Mutational analysis of a nanobody designed against a DUF4411 family protein

The target was a DUF4411 family protein from Betaproteobacteria.

Target sequence: MSGVQPKVKYCIDTCAIVDAGERYYPIDVFPTFWDNLDGLAQSGRLKAPNMLVKELGKQTEAWRDWVYSRADLLLIPPDREFFSHLTDVVQVYESYNNGQFNMEKIGGDPFFIALAKQYHLTLITVENNRQGGFRIPHICKQLNIKTVTLLGLNRSENWKF

Starting nanobody (VHH), numbered sequentially along the chain: QVQLVESGGGLVQAGGSLRLACIASGRTSRIKDMAWFRQAPGKEREFVAAINWSSGNTYYGESVKGRFTISRDNAKNTVYLQMNRLKPEDTAVYFCAAAPIAGIYFDNEDAYKFWGQGTQVTVSS

The predicted pose of the binder on its target:
């Protein structure tokens, strides 16, 4: 038995950050959640593609400032291998709807999935129950990429608030 | 599975104009982003312009902004590069490139999976 199990490394998508900051864990009410998330970032266990900062835009929010102040810790720039993984992800999207592929519906999602695929990360995302959507959990299931919700993250890390 | 063929290169005097065309064939439905890159002798390949196939959004390198225009004709699977007010510094081989998706990485040559053979543009003083 090893004394240390490999710790889970995560990729976080834009919607999960926004939902955490605006709905489930506003920083003024749940500062400990963000301290724990910072712990993941500081230990190199929380990552995102550069797409994250592009999608967050320039709105002044405490959670956006939280992300920007940690960009050097969080963001992984693309390399040639990333684009190979991105191509594989897009091909899975194209297998739905008889090859009809709608970039407006999926936005930047393939980039987050591709990073998770490349580095074997668990993708933190929101669960989407909408039918007909090509959402991250459905695509990740086909690619054997683990996903968790924000609640699933808390359980996986044994975080209590 | 995707072939790109450039045309329209040649010799032009400084201040002149050229229009490059890049015709895509094969499994083009998988292409979401197209771009032009150029390479002068002894230099690294440089981003020139990119266009998103579905939205029509365009992007330009700083050295060509305001002088070059990228456009598309979806019916002909063709991308154009209109080059105005050409300078000797624009002399290069111009390559058409295509990607399944590049997104914000439109200026990163690693995003582009398919490449043409290039067309020579020479601008004389």
């Amino acid at each position: 038995m090893s004394g240390v199990q490999p710790k889970v490394k995560y990729c976080i998508d834009t919607c999960a950050i926004v939902d955490a900051g605006e709905r489930y864990y506003p920083i003024d009410v749940f500062p400990t959640f963000w301290d724990n998330l910072d712990g993941l970032a500081q230990s190199g266990r929380l990552k995102a593609p550069n797409m994250l900062v592009k999608e967050l835009g320039k709105q002044t929010e405490a959670w956006r400032d939280w992300v920007y102040s940690r960009a050097d810790l969080l963001l992984i720039p693309p390399d040639r291998e990333f684009f190979s993984h991105l191509t594989d992800v897009v091909q899975v999207y194209e297998s739905y709807n008889n090859g009809q592929f709608n970039m407006e519906k999926i936005g930047g999602d393939p980039f987050f999935i591709a990073l998770a695929k490349q580095y074997h990360l668990t993708l933190i995302t929101v669960e989407n129950n909408r039918q007909g959507g090509f959402r991250i959990p459905h695509i990740c299931k086909q690619l054997n990429i683990k996903t968790v919700t924000l609640l699933g993250l808390n359980r996986s890390e044994n975080w209590k608030f | 599975q995707v072939q790109l063929v450039e045309s329209g290169g040649g010799l032009v005097q400084a201040g002149g104009s050229l229009r490059l065309a890049c015709i895509a064939s094969g499994r083009t439905s998988r292409i979401k982003d197209m771009a032009w890159f150029r390479q002068a002798p002894g230099k690294e390949r440089e981003f020139v312009a990119a266009i998103n196939w579905s939205s029509g959004n365009t992007y330009y390198g700083e050295s060509v902004k305001g002088r070059f225009t990228i456009s598309r004709d979806n019916a002909k699977n063709t991308v154009y590069l209109q080059m105005n007010r050409l300078k000797p510094e624009d002399t290069a081989v111009y390559f058409c490139a295509a990607a399944p998706i590049a997104g914000i990485y439109f200026d990163n040559e690693d995003a582009y999976k398919f490449w043409g053979q290039g067309t020579q543009v020479t601008v004389s003083s």

All structures and binding changes described here were predicted computationally, not observed experimentally.

Design 1. With Ile101Leu and Phe106Tyr in place in CDR3, predicted binding rose over that of the starting nanobody. Leu101 kept the isoleucine's contacts with target Leu86, Val90, Met103 and Phe111 and also reached target Pro110. Neither side chain at position 106 touched the target consistently. Leucine may have fitted this hydrophobic patch better, although the mutations were not tested separately. The double mutant became the baseline, the best design so far, on which the next was built.

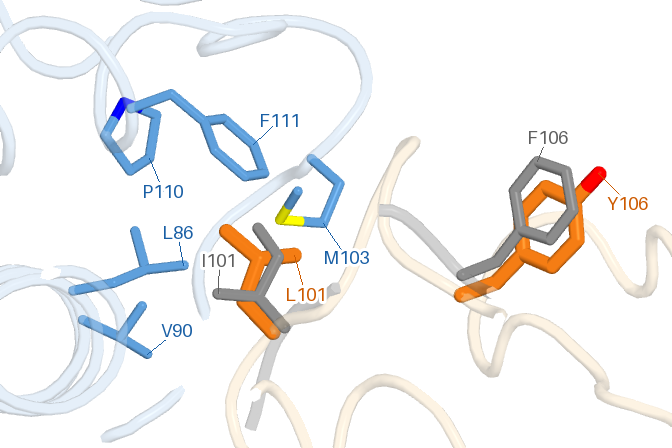
Ile101Leu and Phe106Tyr, with old side chains in gray, new ones in orange, and target Leu86, Val90, Met103, Pro110 and Phe111 in blue. Throughout, dashed lines are the polar contacts of just the one model drawn; some don't hold up in repeat predictions, and the text doesn't count them.

Design 2. Applied to the baseline, Tyr105Gln and Asp110Asn were predicted to disfavor binding strongly. In CDR3, Tyr105 had rested against target Pro78, Phe83 and Phe111, while Asp110 had touched target Phe83 and formed a salt bridge with target Arg80. The mutant could not be placed reliably on the target. Loss of the ring, the charge or both may have been responsible, and neither mutation was kept.

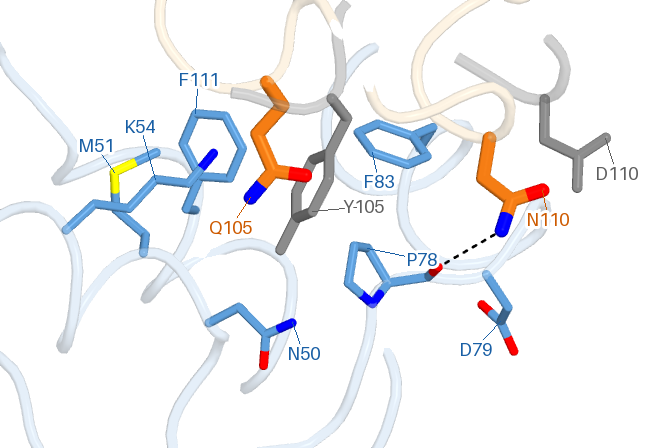
Tyr105Gln and Asp110Asn, with target residues including Pro78, Asp79, Phe83 and Phe111.

Design 3. When Tyr105Met was introduced into the baseline, predicted binding declined sharply. No dependable binding mode emerged, and the mutation was dropped. Methionine is hydrophobic but flexible, and apparently could not replace tyrosine against target Pro78, Phe83 and Phe111.

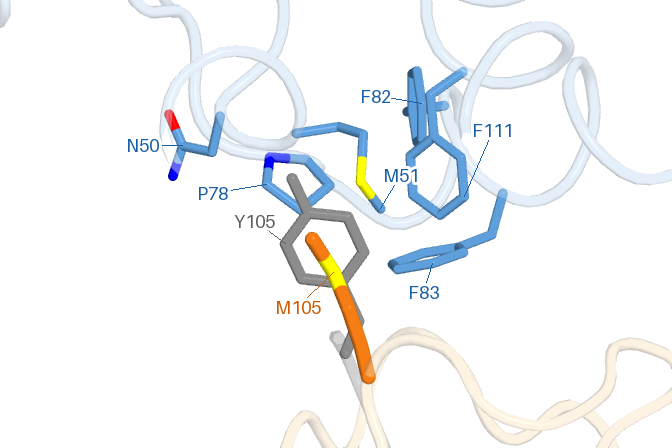
Tyr105Met, with target Asn50, Met51, Pro78, Phe82, Phe83 and Phe111.

Design 4. Pro100Gln with Leu101Tyr likely disfavored complex formation, according to the prediction. Gln100 in CDR3 lay against target Thr87, as proline had. Tyr101 retained most of leucine's contacts but no longer reached target Pro110. A larger side chain with a polar tip may have suited that patch poorly, or removing proline may have loosened the loop. The baseline was unchanged.

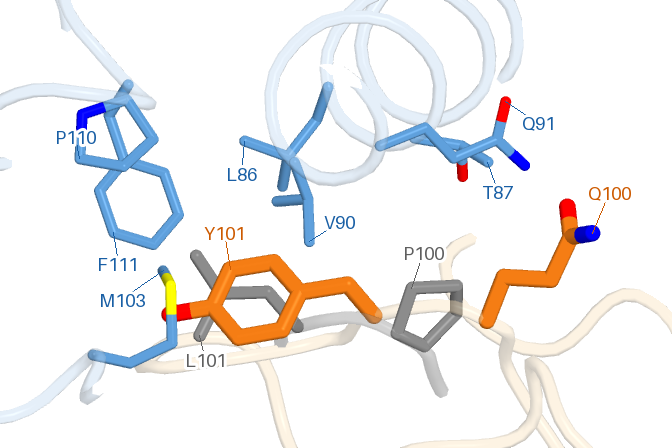
Pro100Gln and Leu101Tyr, with target residues including Leu86, Thr87, Val90, Met103 and Pro110.

Design 5. What Tyr105Phe produced was much weaker predicted binding. The complex could not be modelled with confidence, although the mutation removed only a hydroxyl. The tyrosine's packing against target Pro78, Phe83 and Phe111 did not explain so large an effect, since phenylalanine has the same ring. Tyr105 was retained.

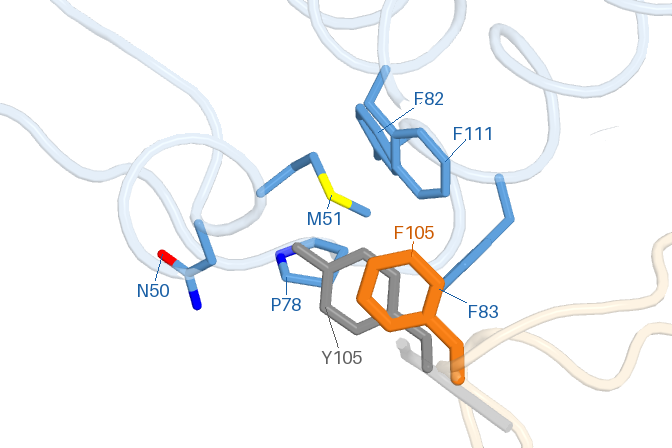
Tyr105Phe, with target Asn50, Met51, Pro78, Phe82, Phe83 and Phe111.

Design 6. With Ile104Phe in place in CDR3, computed binding rose. Isoleucine had touched target Asn50, Met51 and Lys54. Phenylalanine gave up the first of these, added target Glu55 and Phe111, and made a backbone hydrogen bond to target Lys54. The neighboring Tyr105 now packed against target Met51 and formed hydrogen bonds to its backbone and to target Asn50. The new ring may therefore have both widened the contact and seated the loop better, outweighing a lost salt bridge between binder Arg30 and target Glu94. This design became the baseline.

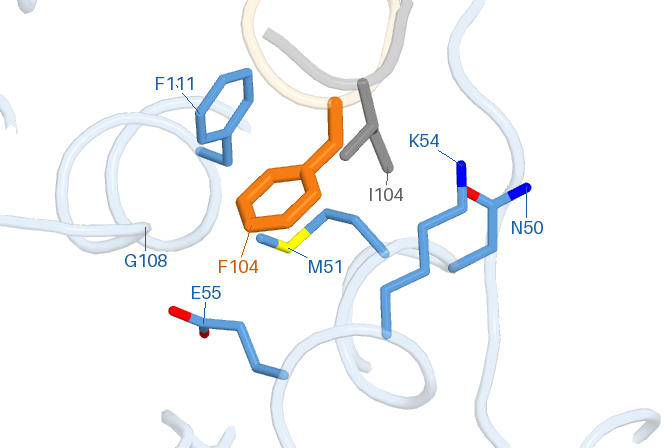
Ile104Phe, with target Asn50, Met51, Lys54, Glu55, Gly108 and Phe111.

Design 7. Applied to the new baseline, Leu101Phe and Tyr105Trp strongly disfavored modelled binding. Both original residues had contacted target Phe111, and Tyr105 had supplied hydrogen bonds that tryptophan would be unlikely to reproduce. The larger replacements may also have crowded the site, but no reliable structure was obtained to show this. Both were discarded.

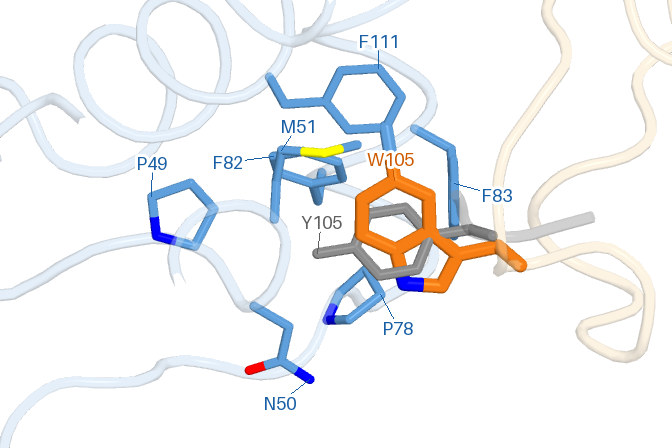
Tyr105Trp, with target residues including Asn50, Met51, Phe82, Phe83 and Phe111.

Design 8. When Arg30Tyr and Tyr105Phe were introduced, predicted binding declined steeply. Position 30 in CDR1 only grazed target Gln91 and Glu94 with either side chain. Phe105 still touched target Met51, Pro78, Phe83 and Phe111, but lost the hydrogen bonds and the contact with target Phe82. Binder Phe104 also lost contact with target Phe111. Together with design 5, this pointed to the missing hydroxyl as the probable cause. The baseline stood.

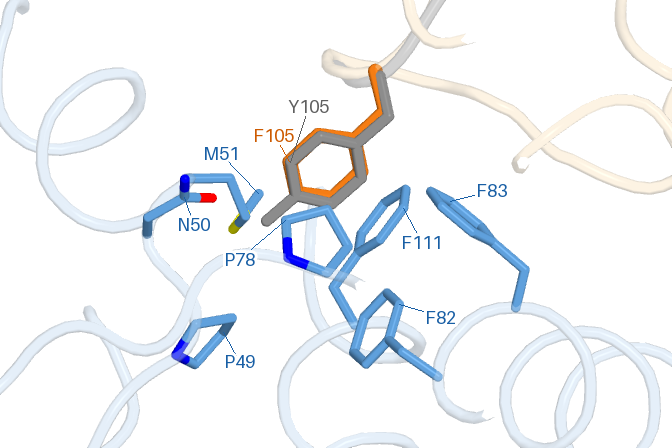
Tyr105Phe, with target residues including Pro49, Asn50, Met51, Phe82 and Phe111.

Design 9. Ala111Ile was predicted to disfavor complex formation heavily. This CDR3 alanine had sat against target Phe83, and the mutant had no well-defined position on the target. There was probably too little room for a branched side chain, however hydrophobic, and alanine was kept.

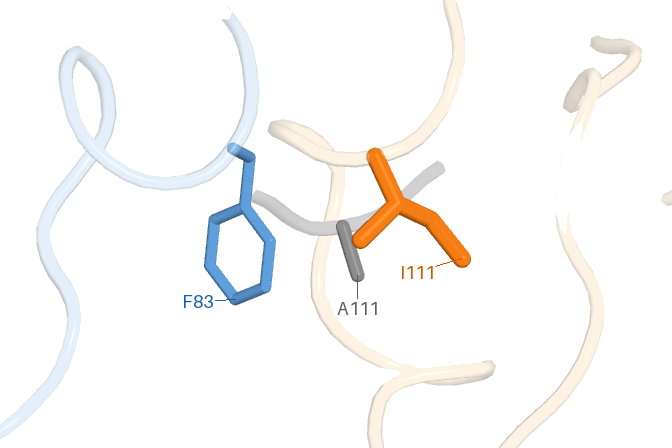
Ala111Ile, with target Phe83.

Design 10. What Phe104His and Tyr105Ala produced was far weaker computed binding. Alanine removed the ring and hydroxyl that had engaged target Asn50, Met51 and the nearby phenylalanines, while histidine offered a smaller, more polar ring to target Met51 and Lys54. The modelled complex was uncertain, and the two effects could not be separated. Neither mutation was carried forward.

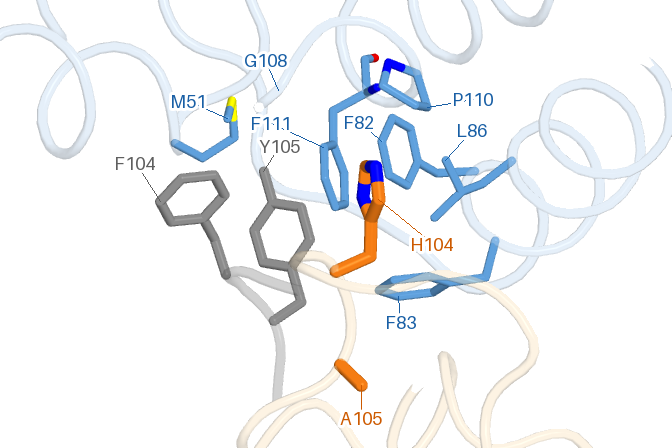
Phe104His and Tyr105Ala laid onto the baseline's pose, with target residues including Met51, Phe82, Phe83 and Phe111.

Design 11. With Phe104Met and Asp110Val in place, predicted binding fell sharply. Met104 touched target Asn50, Met51 and Lys54, as the original isoleucine had, and the hydrogen bonds from binder positions 104 and 105 disappeared. This supported the idea that Phe104 helped to position its neighbor. Val110 stayed against target Arg80 and Phe83 but could not form a salt bridge. Binder Arg30 regained its salt bridge with target Glu94, which evidently did not compensate, and the design was set aside.

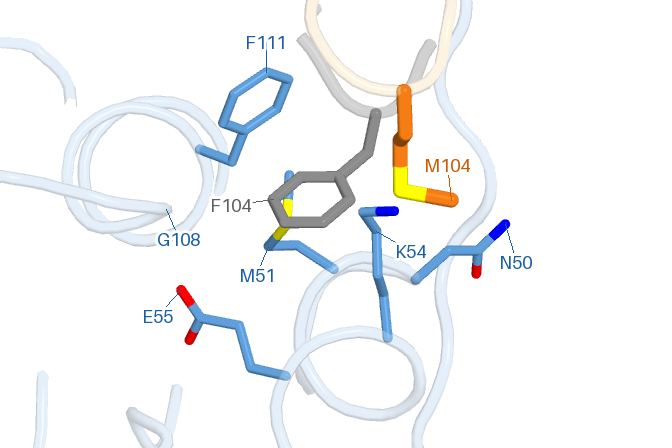
Phe104Met, with target Asn50, Met51, Lys54, Glu55, Gly108 and Phe111.

Design 12. Applied to the baseline, Tyr105Phe and Lys113Ser were predicted to disfavor binding strongly. No trustworthy arrangement of the complex was found. Lys113 in CDR3 had only brushed target Thr87, so the likelier cause was again removal of the hydroxyl that bonded to target Asn50 and Met51. Neither mutation was kept.

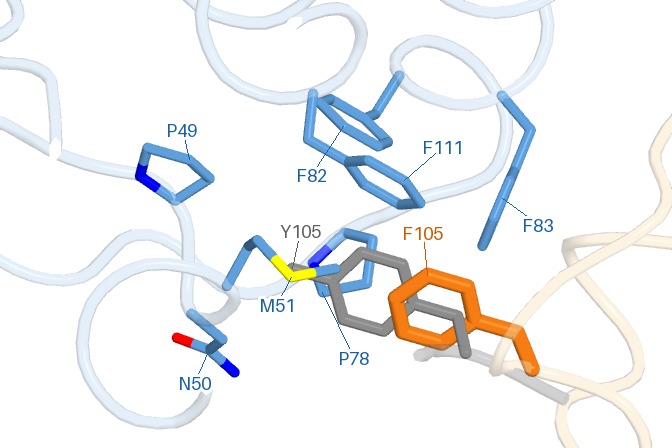
Tyr105Phe, with target residues including Asn50, Met51, Pro78, Phe83 and Phe111.

Design 13. When Pro100Asn and Asp110Leu were introduced, predicted binding improved. Proline had made only glancing contact with target Thr87 and Val90, whereas asparagine packed against that threonine and hydrogen-bonded to it. Leu110 gave up the salt bridge with target Arg80 and lay against target Asp79 and Phe83, while binder Asn108 lost its contact with the latter. The new hydrogen bond, a nonpolar partner for target Phe83, or both could account for the gain. This design became the baseline.

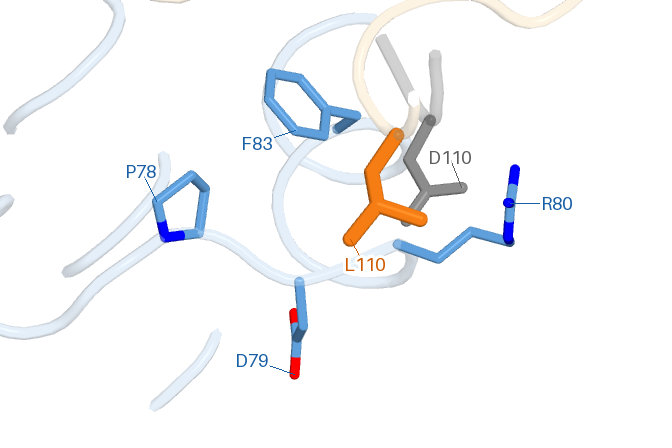
Asp110Leu, with target Pro78, Asp79, Arg80 and Phe83.

Design 14. Phe104Ala with Tyr105Leu likely disfavored complex formation, and by a wide predicted margin. Ala104 kept the backbone hydrogen bond to target Lys54 but none of the ring's packing. Leu105 still touched target Pro78, Phe83 and Phe111, but lost the hydrogen bonds and the contacts with target Met51 and Phe82. The smaller aliphatic side chains appeared unable to span the site and were not retained.

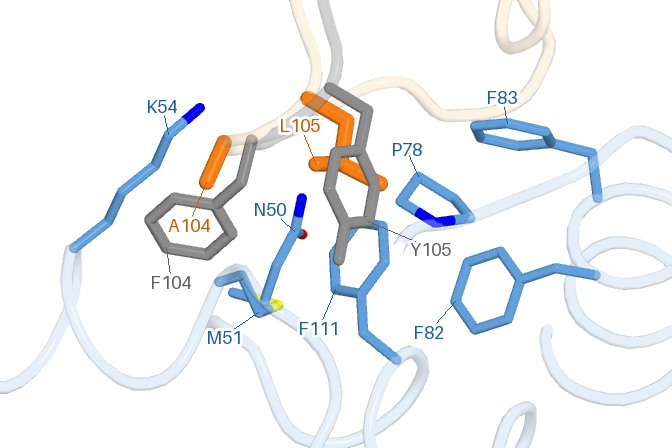
Phe104Ala and Tyr105Leu, with target residues including Asn50, Met51, Lys54, Phe82 and Phe111.

Design 15. What Arg30Pro and Tyr112Leu produced was much weaker modelled binding. In this baseline Arg30 formed a salt bridge with target Glu94, while Tyr112 in CDR3 had no persistent target contact. The mutant could not be positioned reliably. Design 6 had tolerated loss of that salt bridge, so the contacts alone did not explain the result; either mutation may have altered the shape of a loop. Both were dropped.

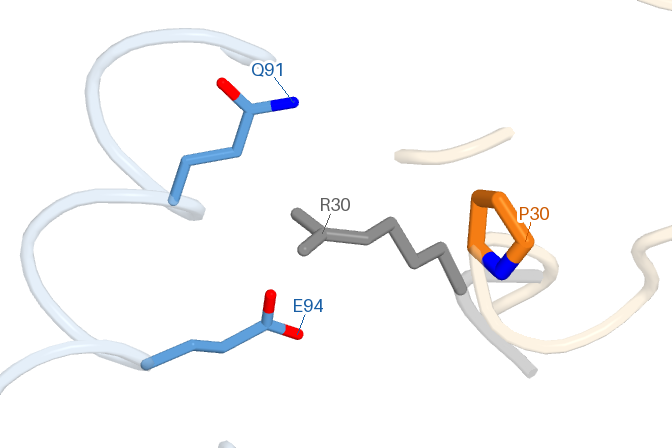
Arg30Pro laid onto the baseline's pose, with target Gln91 and Glu94.

Design 16. With Leu101Ala in place, predicted binding fell. Alanine reached only target Leu86, losing target Val90, Met103 and Phe111, and binder Asn100 lost its hydrogen bond to target Thr87. A new hydrogen bond between binder Asn57 and target Glu104 apparently did not make up for the underfilled hydrophobic patch. Leucine was kept.

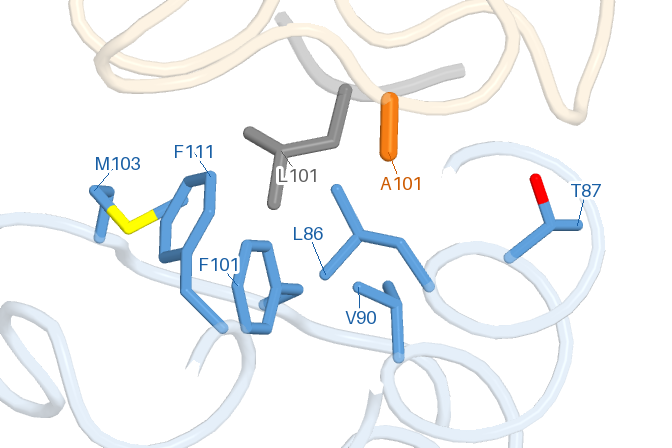
Leu101Ala, with target Leu86, Thr87, Val90, Phe101, Met103 and Phe111.

The best design overall was design 13, which carried Pro100Asn, Ile101Leu, Ile104Phe, Phe106Tyr and Asp110Leu. It was predicted to bind far better than the starting nanobody, and its interface was modelled with confidence.

Final sequence: QVQLVESGGGLVQAGGSLRLACIASGRTSRIKDMAWFRQAPGKEREFVAAINWSSGNTYYGESVKGRFTISRDNAKNTVYLQMNRLKPEDTAVYFCAAANLAGFYYDNELAYKFWGQGTQVTVSS

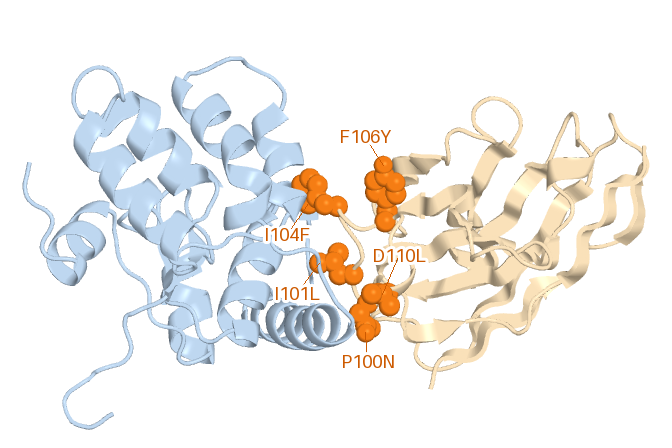
The final complex, with the target in pale blue, the binder in pale orange and side chains that differ from the start as orange spheres.

Taken together, the predictions favored a binder whose CDR3 covered the hydrophobic, largely helical surface around target Met51, Phe83, Leu86 and Phe111. Tyrosine was strongly preferred at binder position 105, with its ring among the target's phenylalanines and hydrogen bonds to target Asn50 and the Met51 backbone. Every design that replaced it, even with phenylalanine, fared far worse. Position 104 favored phenylalanine against target Met51, Lys54 and Phe111. Position 101 favored a medium-sized aliphatic residue such as leucine: alanine seemed too small, and aromatic residues, tested only alongside other mutations, appeared in poorer designs. Position 111 favored a small side chain next to target Phe83.

Around this core, the predictions favored a hydrogen-bonding asparagine at binder position 100 and a nonpolar leucine at 110, though these were assessed only as a pair. Binder Arg30 and Lys32 in CDR1 formed salt bridges with target Glu94 in the final complex, but designs could improve while losing an individual salt bridge. The changes to avoid, on these predictions, were removing the Tyr105 hydroxyl, shrinking the hydrophobic residues at 101 and 104, and adding bulk at 111.